The starting design is an antibody Fv, modelled against DNA-directed RNA polymerase subunit alpha.

Target: MMFAEVEMKLAQYAQWAGNPLRPLNFPGRSIYARAIPDTIDEDALPALSDEEARAVGNALLALKQHQPQSHRAIEARFFFRMADDEIGRRCGLGTRKRVHEIRQRGYAFLQGRLSV

Starting design: VH: QVQLQESGPGLVKPSETLSLTCTVSGGSITGSLYSWGWIRQPPGKGLEWIGSIYSSGSTKYNPSLKSRVTISVDTSKNQFSLKMNSMTAADTAVYYCARSEYKYDDDSRSFITVDFPYWGQGTLVTVSS VL: QSALTQPPSVSGAPGQRVAISCTGSSANIGGGHSVHWYQQLPRTAPKLLIYGRSNRASGVPDRFSGSQSGTSASLVITGLQPEDEADYFCQSRDSRLKAKVFGTGTKVTVL

A model of the two together, with the target as the first chain:
């Protein structure tokens, strides 16, 4: 898949956002910290630096402004760990296939912003 | 397709520093979806993870060895390396380099680690006085 | 004292089923960390068989299967063949030791 590195950075960012030791004065306090569930089969991913996390956070803010449906689908997938059919139902984004397409468009936007 | 090969001395004197290099071919060391590890195995015994290095340059080490281990990467040579100080006879082992992968798993809706689908052939390091 | 304990040896005749246990604790298998399994032929590097609890690595025959429950995991080999004679190791992350830990190893002998 062409967006595996974007997906990896999103997963790393979700882990960073849930870390209770992250700096409190970082731009845009993470609203996702309580929404990320514990998993039973997760190894800790390598940590993002604060600089890398800022870059991902800024790219996500831009995505929210320019492609709000893609932002919502990606948020639901990575921060709330929803499956695509569940995203379609709960976020009003249509079928599993349509949600997949919406996420792919968002990944392309993020890839351009993150230079990955 | 990706291949890993350890190189370095087979004999190290007690108290000296071991230096090993792993050369990666058939793939790049720089991908963010991979991490690179060192594992050792004393003759006739089990496996011990020494540490890993990530594409970011960050490292994680087995805490039992952390005080004397350094893992580094040289992207221009497509290599990563192990240095282990203060070698003793207990450190005699076959040393392997290996690659871990991160895969997105739809069932868990998260990335999982795949340890270790690719290994070097191993190199025996003997610590002898 | 090993974080993951395996029987030292198991044996079976060709065609039979053998099972290898991997016993851990709440710090590793019981904490939700998945188990990997490796085959090691004499004088060779380990070969990944099972990752992420029960996923077979590429090229691994379906007669190898893995499972885990509670604080333990199991590797099962059905239709045992002479080439399966090897050492087998489990592996998991351990959150107390903050390390990837390997099991004590099991020698499989084909009679």

Numbering runs sequentially along each chain. Heavy CDR-H3 makes most of the contact: heavy Y102 and F111 pack against target M8 and L45, heavy Y104 and D106 meet target R77, and heavy R109 lies along the target's R81–A83 loop. Heavy L33 rests on the helix bearing target A4 and M8, while heavy T113 and light R93 reach target D43 in an acidic loop. All structures and effects on binding here come from prediction, and none has been measured.

## Heavy 32 and 110

The first mutant, heavy S32→G with heavy S110→G, is predicted to bind worse than the start. The serines only graze the target, heavy S32 at E5 and M8 and heavy S110 at R81, yet the mutant has no reliable placement. Glycine may make the loops too flexible.

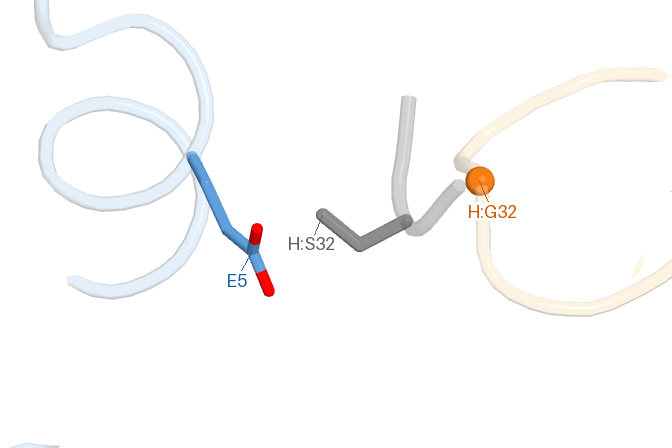
Heavy S32→G near target E5, with the old side chain in gray, the new in orange and target residues in blue. Here and below, any dashes link polar atoms that lie close in one sampled model; the discussion ignores those that don't recur across predictions.

## Heavy 109 and 115

With heavy R109→G and heavy D115→G, computed binding goes down. Heavy R109 packs along target R81, M82 and A83 and hydrogen-bonds to the R81 backbone; heavy D115 sits near the like charge of target D43. Any relief of that repulsion is apparently outweighed by lost packing or looser loops, though the mutant's position is too uncertain to tell.

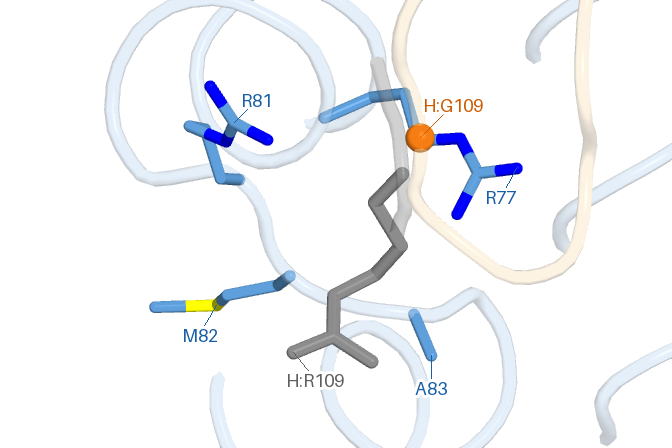
Heavy R109→G beside target R77, R81, M82 and A83.

## Heavy 102 and 108

Heavy Y102→W with heavy S108→R is predicted to bind better, and becomes the current lead. Tryptophan packs on the same target M8, L45 and P46 as tyrosine, perhaps covering this hydrophobic patch more fully. Heavy 108, previously without a steady contact, now hydrogen-bonds to target R81 through its backbone, and light R93 moves from target D43 to E42. Either mutation could account for the gain.

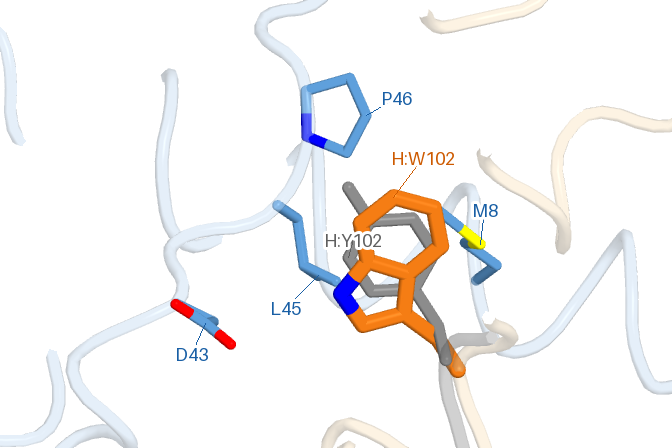
Heavy Y102→W among target M8, D43, L45 and P46.

## Heavy 109

Heavy R109→L is predicted to boost binding and is carried forward. In the current lead, arginine hydrogen-bonds to the target R81 backbone and packs only on A83. Leucine gives up that side-chain bond but packs across target R81, M82 and A83. A nonpolar side chain probably suits this surface, and it removes a positive charge from beside the target's arginines.

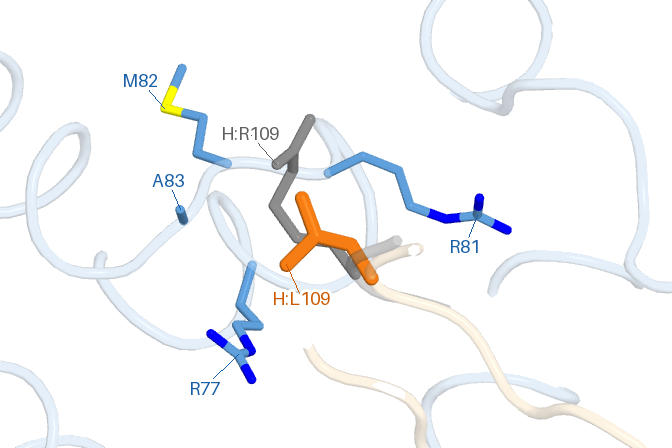
Heavy R109→L beside target R77, R81, M82 and A83.

## Heavy 33 and 102

Computed binding goes down sharply with heavy L33→S and the reversion heavy W102→Y. Leucine packs on target A4, E5 and M8, whereas serine merely brushes E5 and M8, and the antibody shifts on the target. Tyrosine keeps the tryptophan's partners, so lost packing at heavy 33 is the likelier cause, although the smaller ring may contribute.

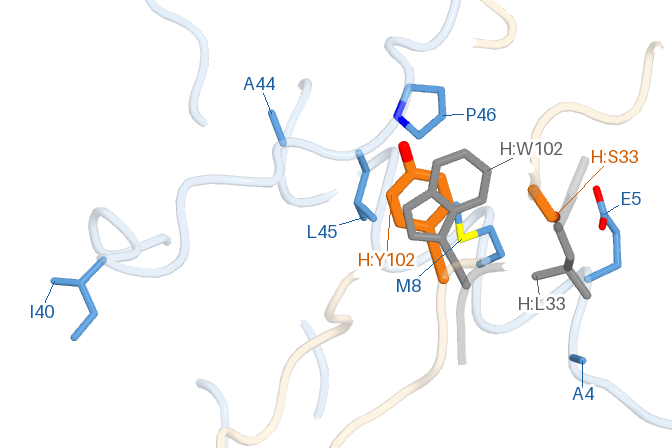
Heavy W102→Y and L33→S with target A4, E5, M8, I40, A44, L45 and P46.

## Heavy 31 and 33

The mutant carrying heavy G31→R and heavy L33→E is predicted to bind more weakly. Arginine turns a glancing contact with target E5 into a salt bridge, and heavy W102 and T113 gain contacts with target D43. But glutamate replaces the leucine's helix packing with a negative charge next to that same E5, which plausibly costs more.

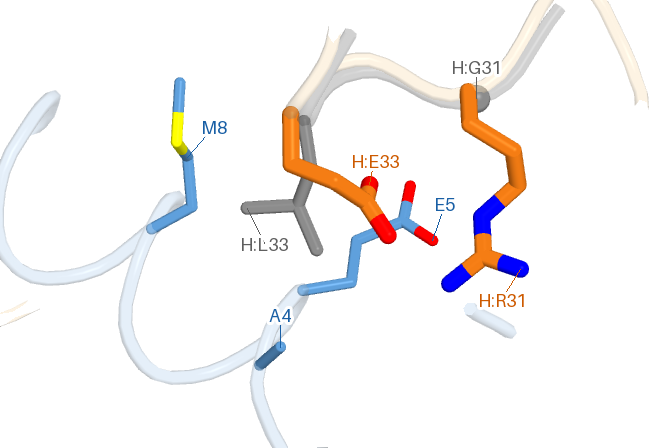
Heavy L33→E and G31→R near target A4, E5 and M8.

## Heavy 104 and light 34

Heavy Y104→P with light S34→R is predicted to bind much worse. The tyrosine packs on target R77, a natural partner for an aromatic ring; proline only skims target A4 and E7 and may also distort CDR-H3. Light 34 has no steady contact either way, so suspicion falls mainly on the proline.

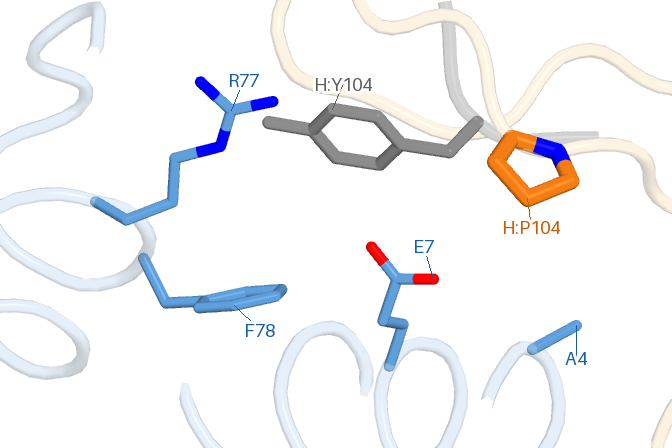
Heavy Y104→P with target A4, E7, R77 and F78.

## Heavy 31 and 109

Together, heavy G31→P and heavy L109→A are predicted to diminish binding. Proline grazes target E5 just as glycine does. Alanine keeps target R81 but no longer reaches M82 or A83, suggesting it is too short, though a backbone penalty from proline cannot be excluded.

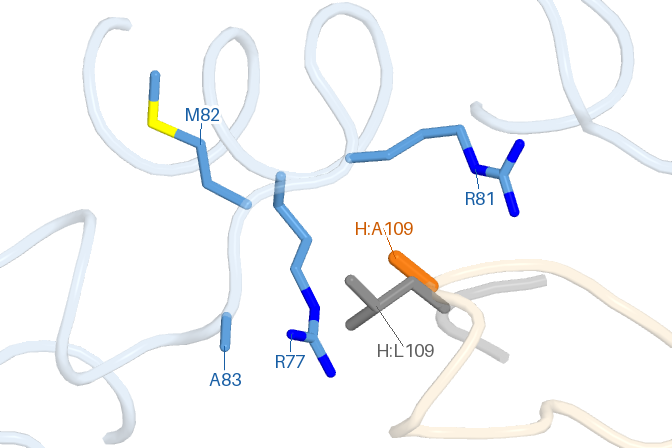
Heavy L109→A beside target R77, R81, M82 and A83.

## Heavy 109 and light 33

With heavy L109→Y and light H33→R, computed binding goes down steeply. Tyrosine keeps target R81 and A83 but trades M82 for R77. Arginine packs on target E42 as histidine does, without forming a salt bridge. The ring may fit less well than leucine, but these modest changes do not explain so large a drop.

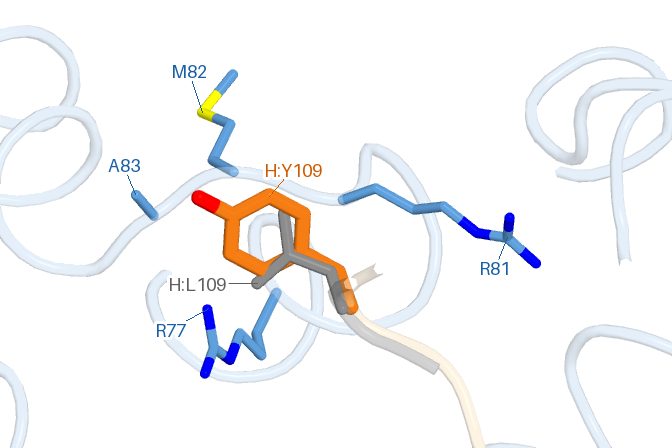
Heavy L109→Y beside target R77, R81, M82 and A83.

## Heavy 110 and light 93

Heavy S110→R with light R93→Y is predicted to bind more tightly, making it the current lead. Where serine only grazes target R81, arginine packs on I40 and R81 and forms a salt bridge with D43, despite R81's like charge. Light 93 switches its packing from target D43 to E42. The antibody shifts, bringing heavy I112 onto target D43 and letting heavy T113 hydrogen-bond to the E42 backbone and, through its own backbone, to D43. A closer fit to the acidic loop probably explains the gain, which may need both mutations.

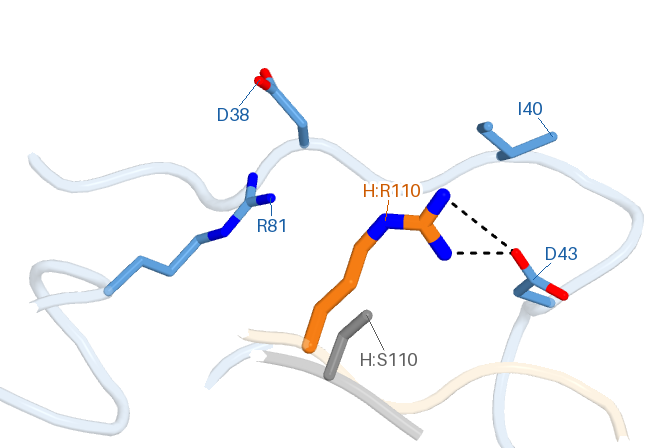
Heavy S110→R among target D38, I40, D43 and R81.

## Heavy 31 and 56

Computed binding goes up with heavy G31→S and heavy S56→N, and both are kept. Neither position has a steady contact beforehand. Now serine hydrogen-bonds to target E5, while asparagine packs on target P46 and hydrogen-bonds to the A47 backbone. Light S34 and Y93 add hydrogen bonds to target E42 and D41. These gains seem to outweigh losing the heavy D106 salt bridge to target R77 and heavy F111's packing on target M8 and L45.

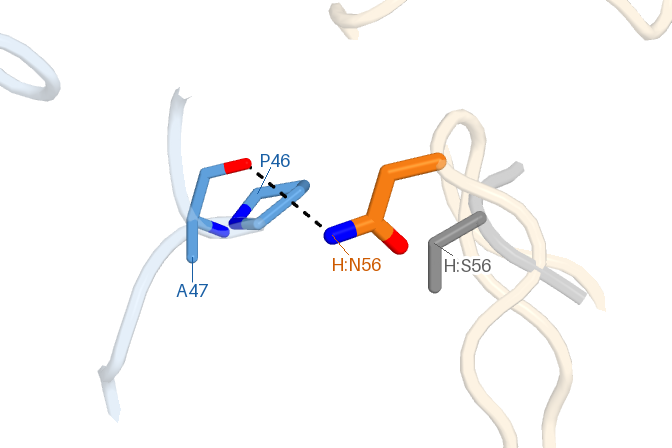
Heavy S56→N beside target P46 and A47.

## Heavy 113

Heavy T113→I leaves predicted binding about the same, so the current lead stands. Isoleucine loses the threonine's side-chain hydrogen bonds to target D43 and the E42 backbone, but packs on both residues and keeps the main-chain bond to D43. Heavy W102 gains a bond to the target D43 backbone, while heavy R110 loses its packing on target R81. The exchanges appear to balance.

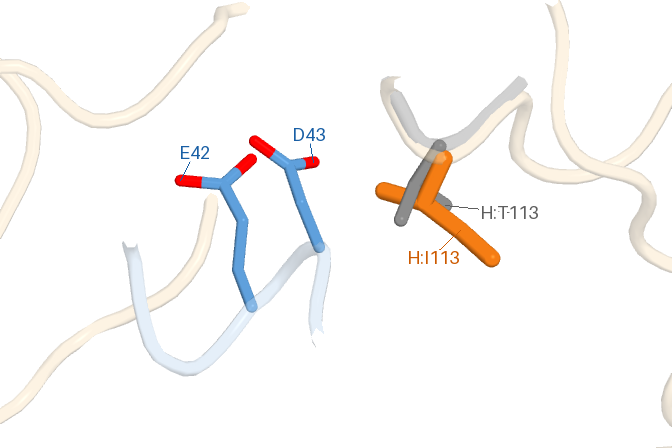
Heavy T113→I against target E42 and D43.

## Heavy 31 and 113

Predicted binding is essentially unchanged by heavy S31→L with heavy T113→Q, and neither is adopted. Leucine packs on target E5 in place of serine's hydrogen bond, while the heavy S32 and L33 backbones take up bonds to E5. Glutamine retains the bond to the target E42 backbone and its main-chain bond to D43, losing only the side-chain one to D43. Heavy D106 regains target R77, and light S34 loses its bond to target E42. Both positions look fairly tolerant.

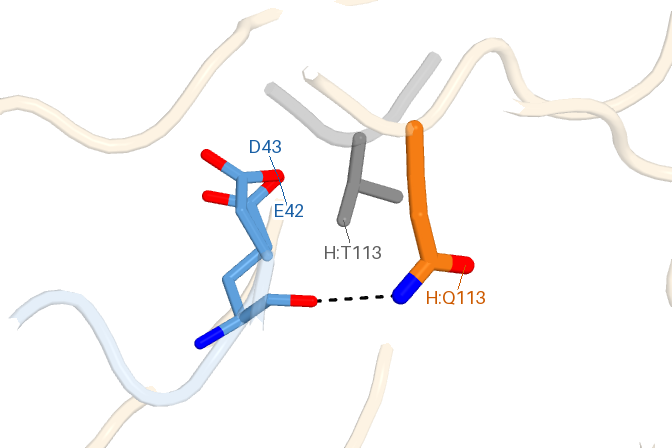
Heavy T113→Q against target E42 and D43.

## Heavy 56 and 112

Heavy N56→G with heavy I112→L is predicted to bind worse, so the current lead is retained. Glycine gives up the asparagine's hold on target P46 and A47, while leucine packs on target D43 as isoleucine does. Heavy L109 also loses a backbone hydrogen bond to target R81. The missing asparagine is the simplest explanation, though it is not tested alone.

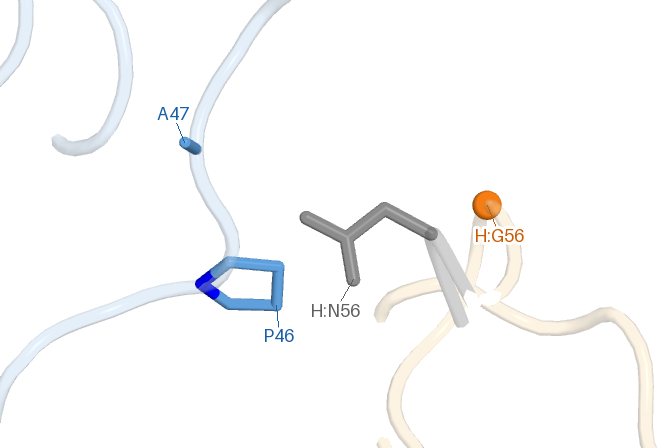
Heavy N56→G beside target P46 and A47.

## Heavy 104 and 110

The pair heavy Y104→Q and heavy R110→Q is predicted to diminish binding. At heavy 104, packing on target R77 dwindles to faint contact with E7, R77 and F78. At heavy 110, glutamine hydrogen-bonds to target R81 and avoids its repulsion, but forfeits the salt bridge to D43. Heavy L109's backbone bond to target R81 also goes. Losing the ring, the charge or both could be responsible.

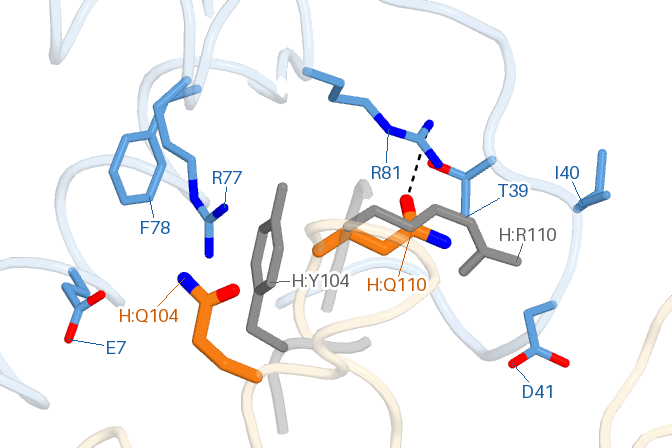
Heavy R110→Q and Y104→Q with target E7, T39, I40, D41, R77, F78 and R81.

## The final design

The best design carries heavy G31→S, S56→N, Y102→W, S108→R, R109→L and S110→R, plus light R93→Y. It is predicted to bind far better than the start, with a confidently modelled interface.

Final design: VH: QVQLQESGPGLVKPSETLSLTCTVSGGSITSSLYSWGWIRQPPGKGLEWIGSIYSNGSTKYNPSLKSRVTISVDTSKNQFSLKMNSMTAADTAVYYCARSEWKYDDDRLRFITVDFPYWGQGTLVTVSS VL: QSALTQPPSVSGAPGQRVAISCTGSSANIGGGHSVHWYQQLPRTAPKLLIYGRSNRASGVPDRFSGSQSGTSASLVITGLQPEDEADYFCQSYDSRLKAKVFGTGTKVTVL

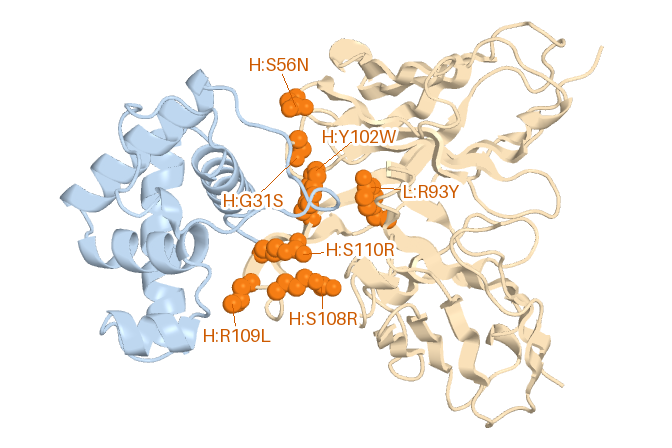
The final complex, with the target in pale blue, the binder in pale orange and side chains that differ from the start as orange spheres.

## What this target wants

The predictions favor hydrophobic cover for target A4, M8, L45 and P46, supplied by leucine at heavy 33 and tryptophan at heavy 102. They favor tyrosine at heavy 104 against target R77, and a medium aliphatic side chain at heavy 109 along target R81–A83, the only gain traced to a single mutation.

At the target's acidic D41–D43 loop, they favor arginine at heavy 110, tyrosine at light 93 and a backbone hydrogen bond from heavy 113, whose side chain can vary. At the rim, asparagine at heavy 56 suits target P46 and A47, and serine or possibly leucine at heavy 31 suits target E5.

On the evidence of paired mutations, the predictions argue against glycine or proline substitutions in the contacting loops, small or acidic residues at heavy 33, losing the ring at heavy 104, and very small or aromatic side chains at heavy 109.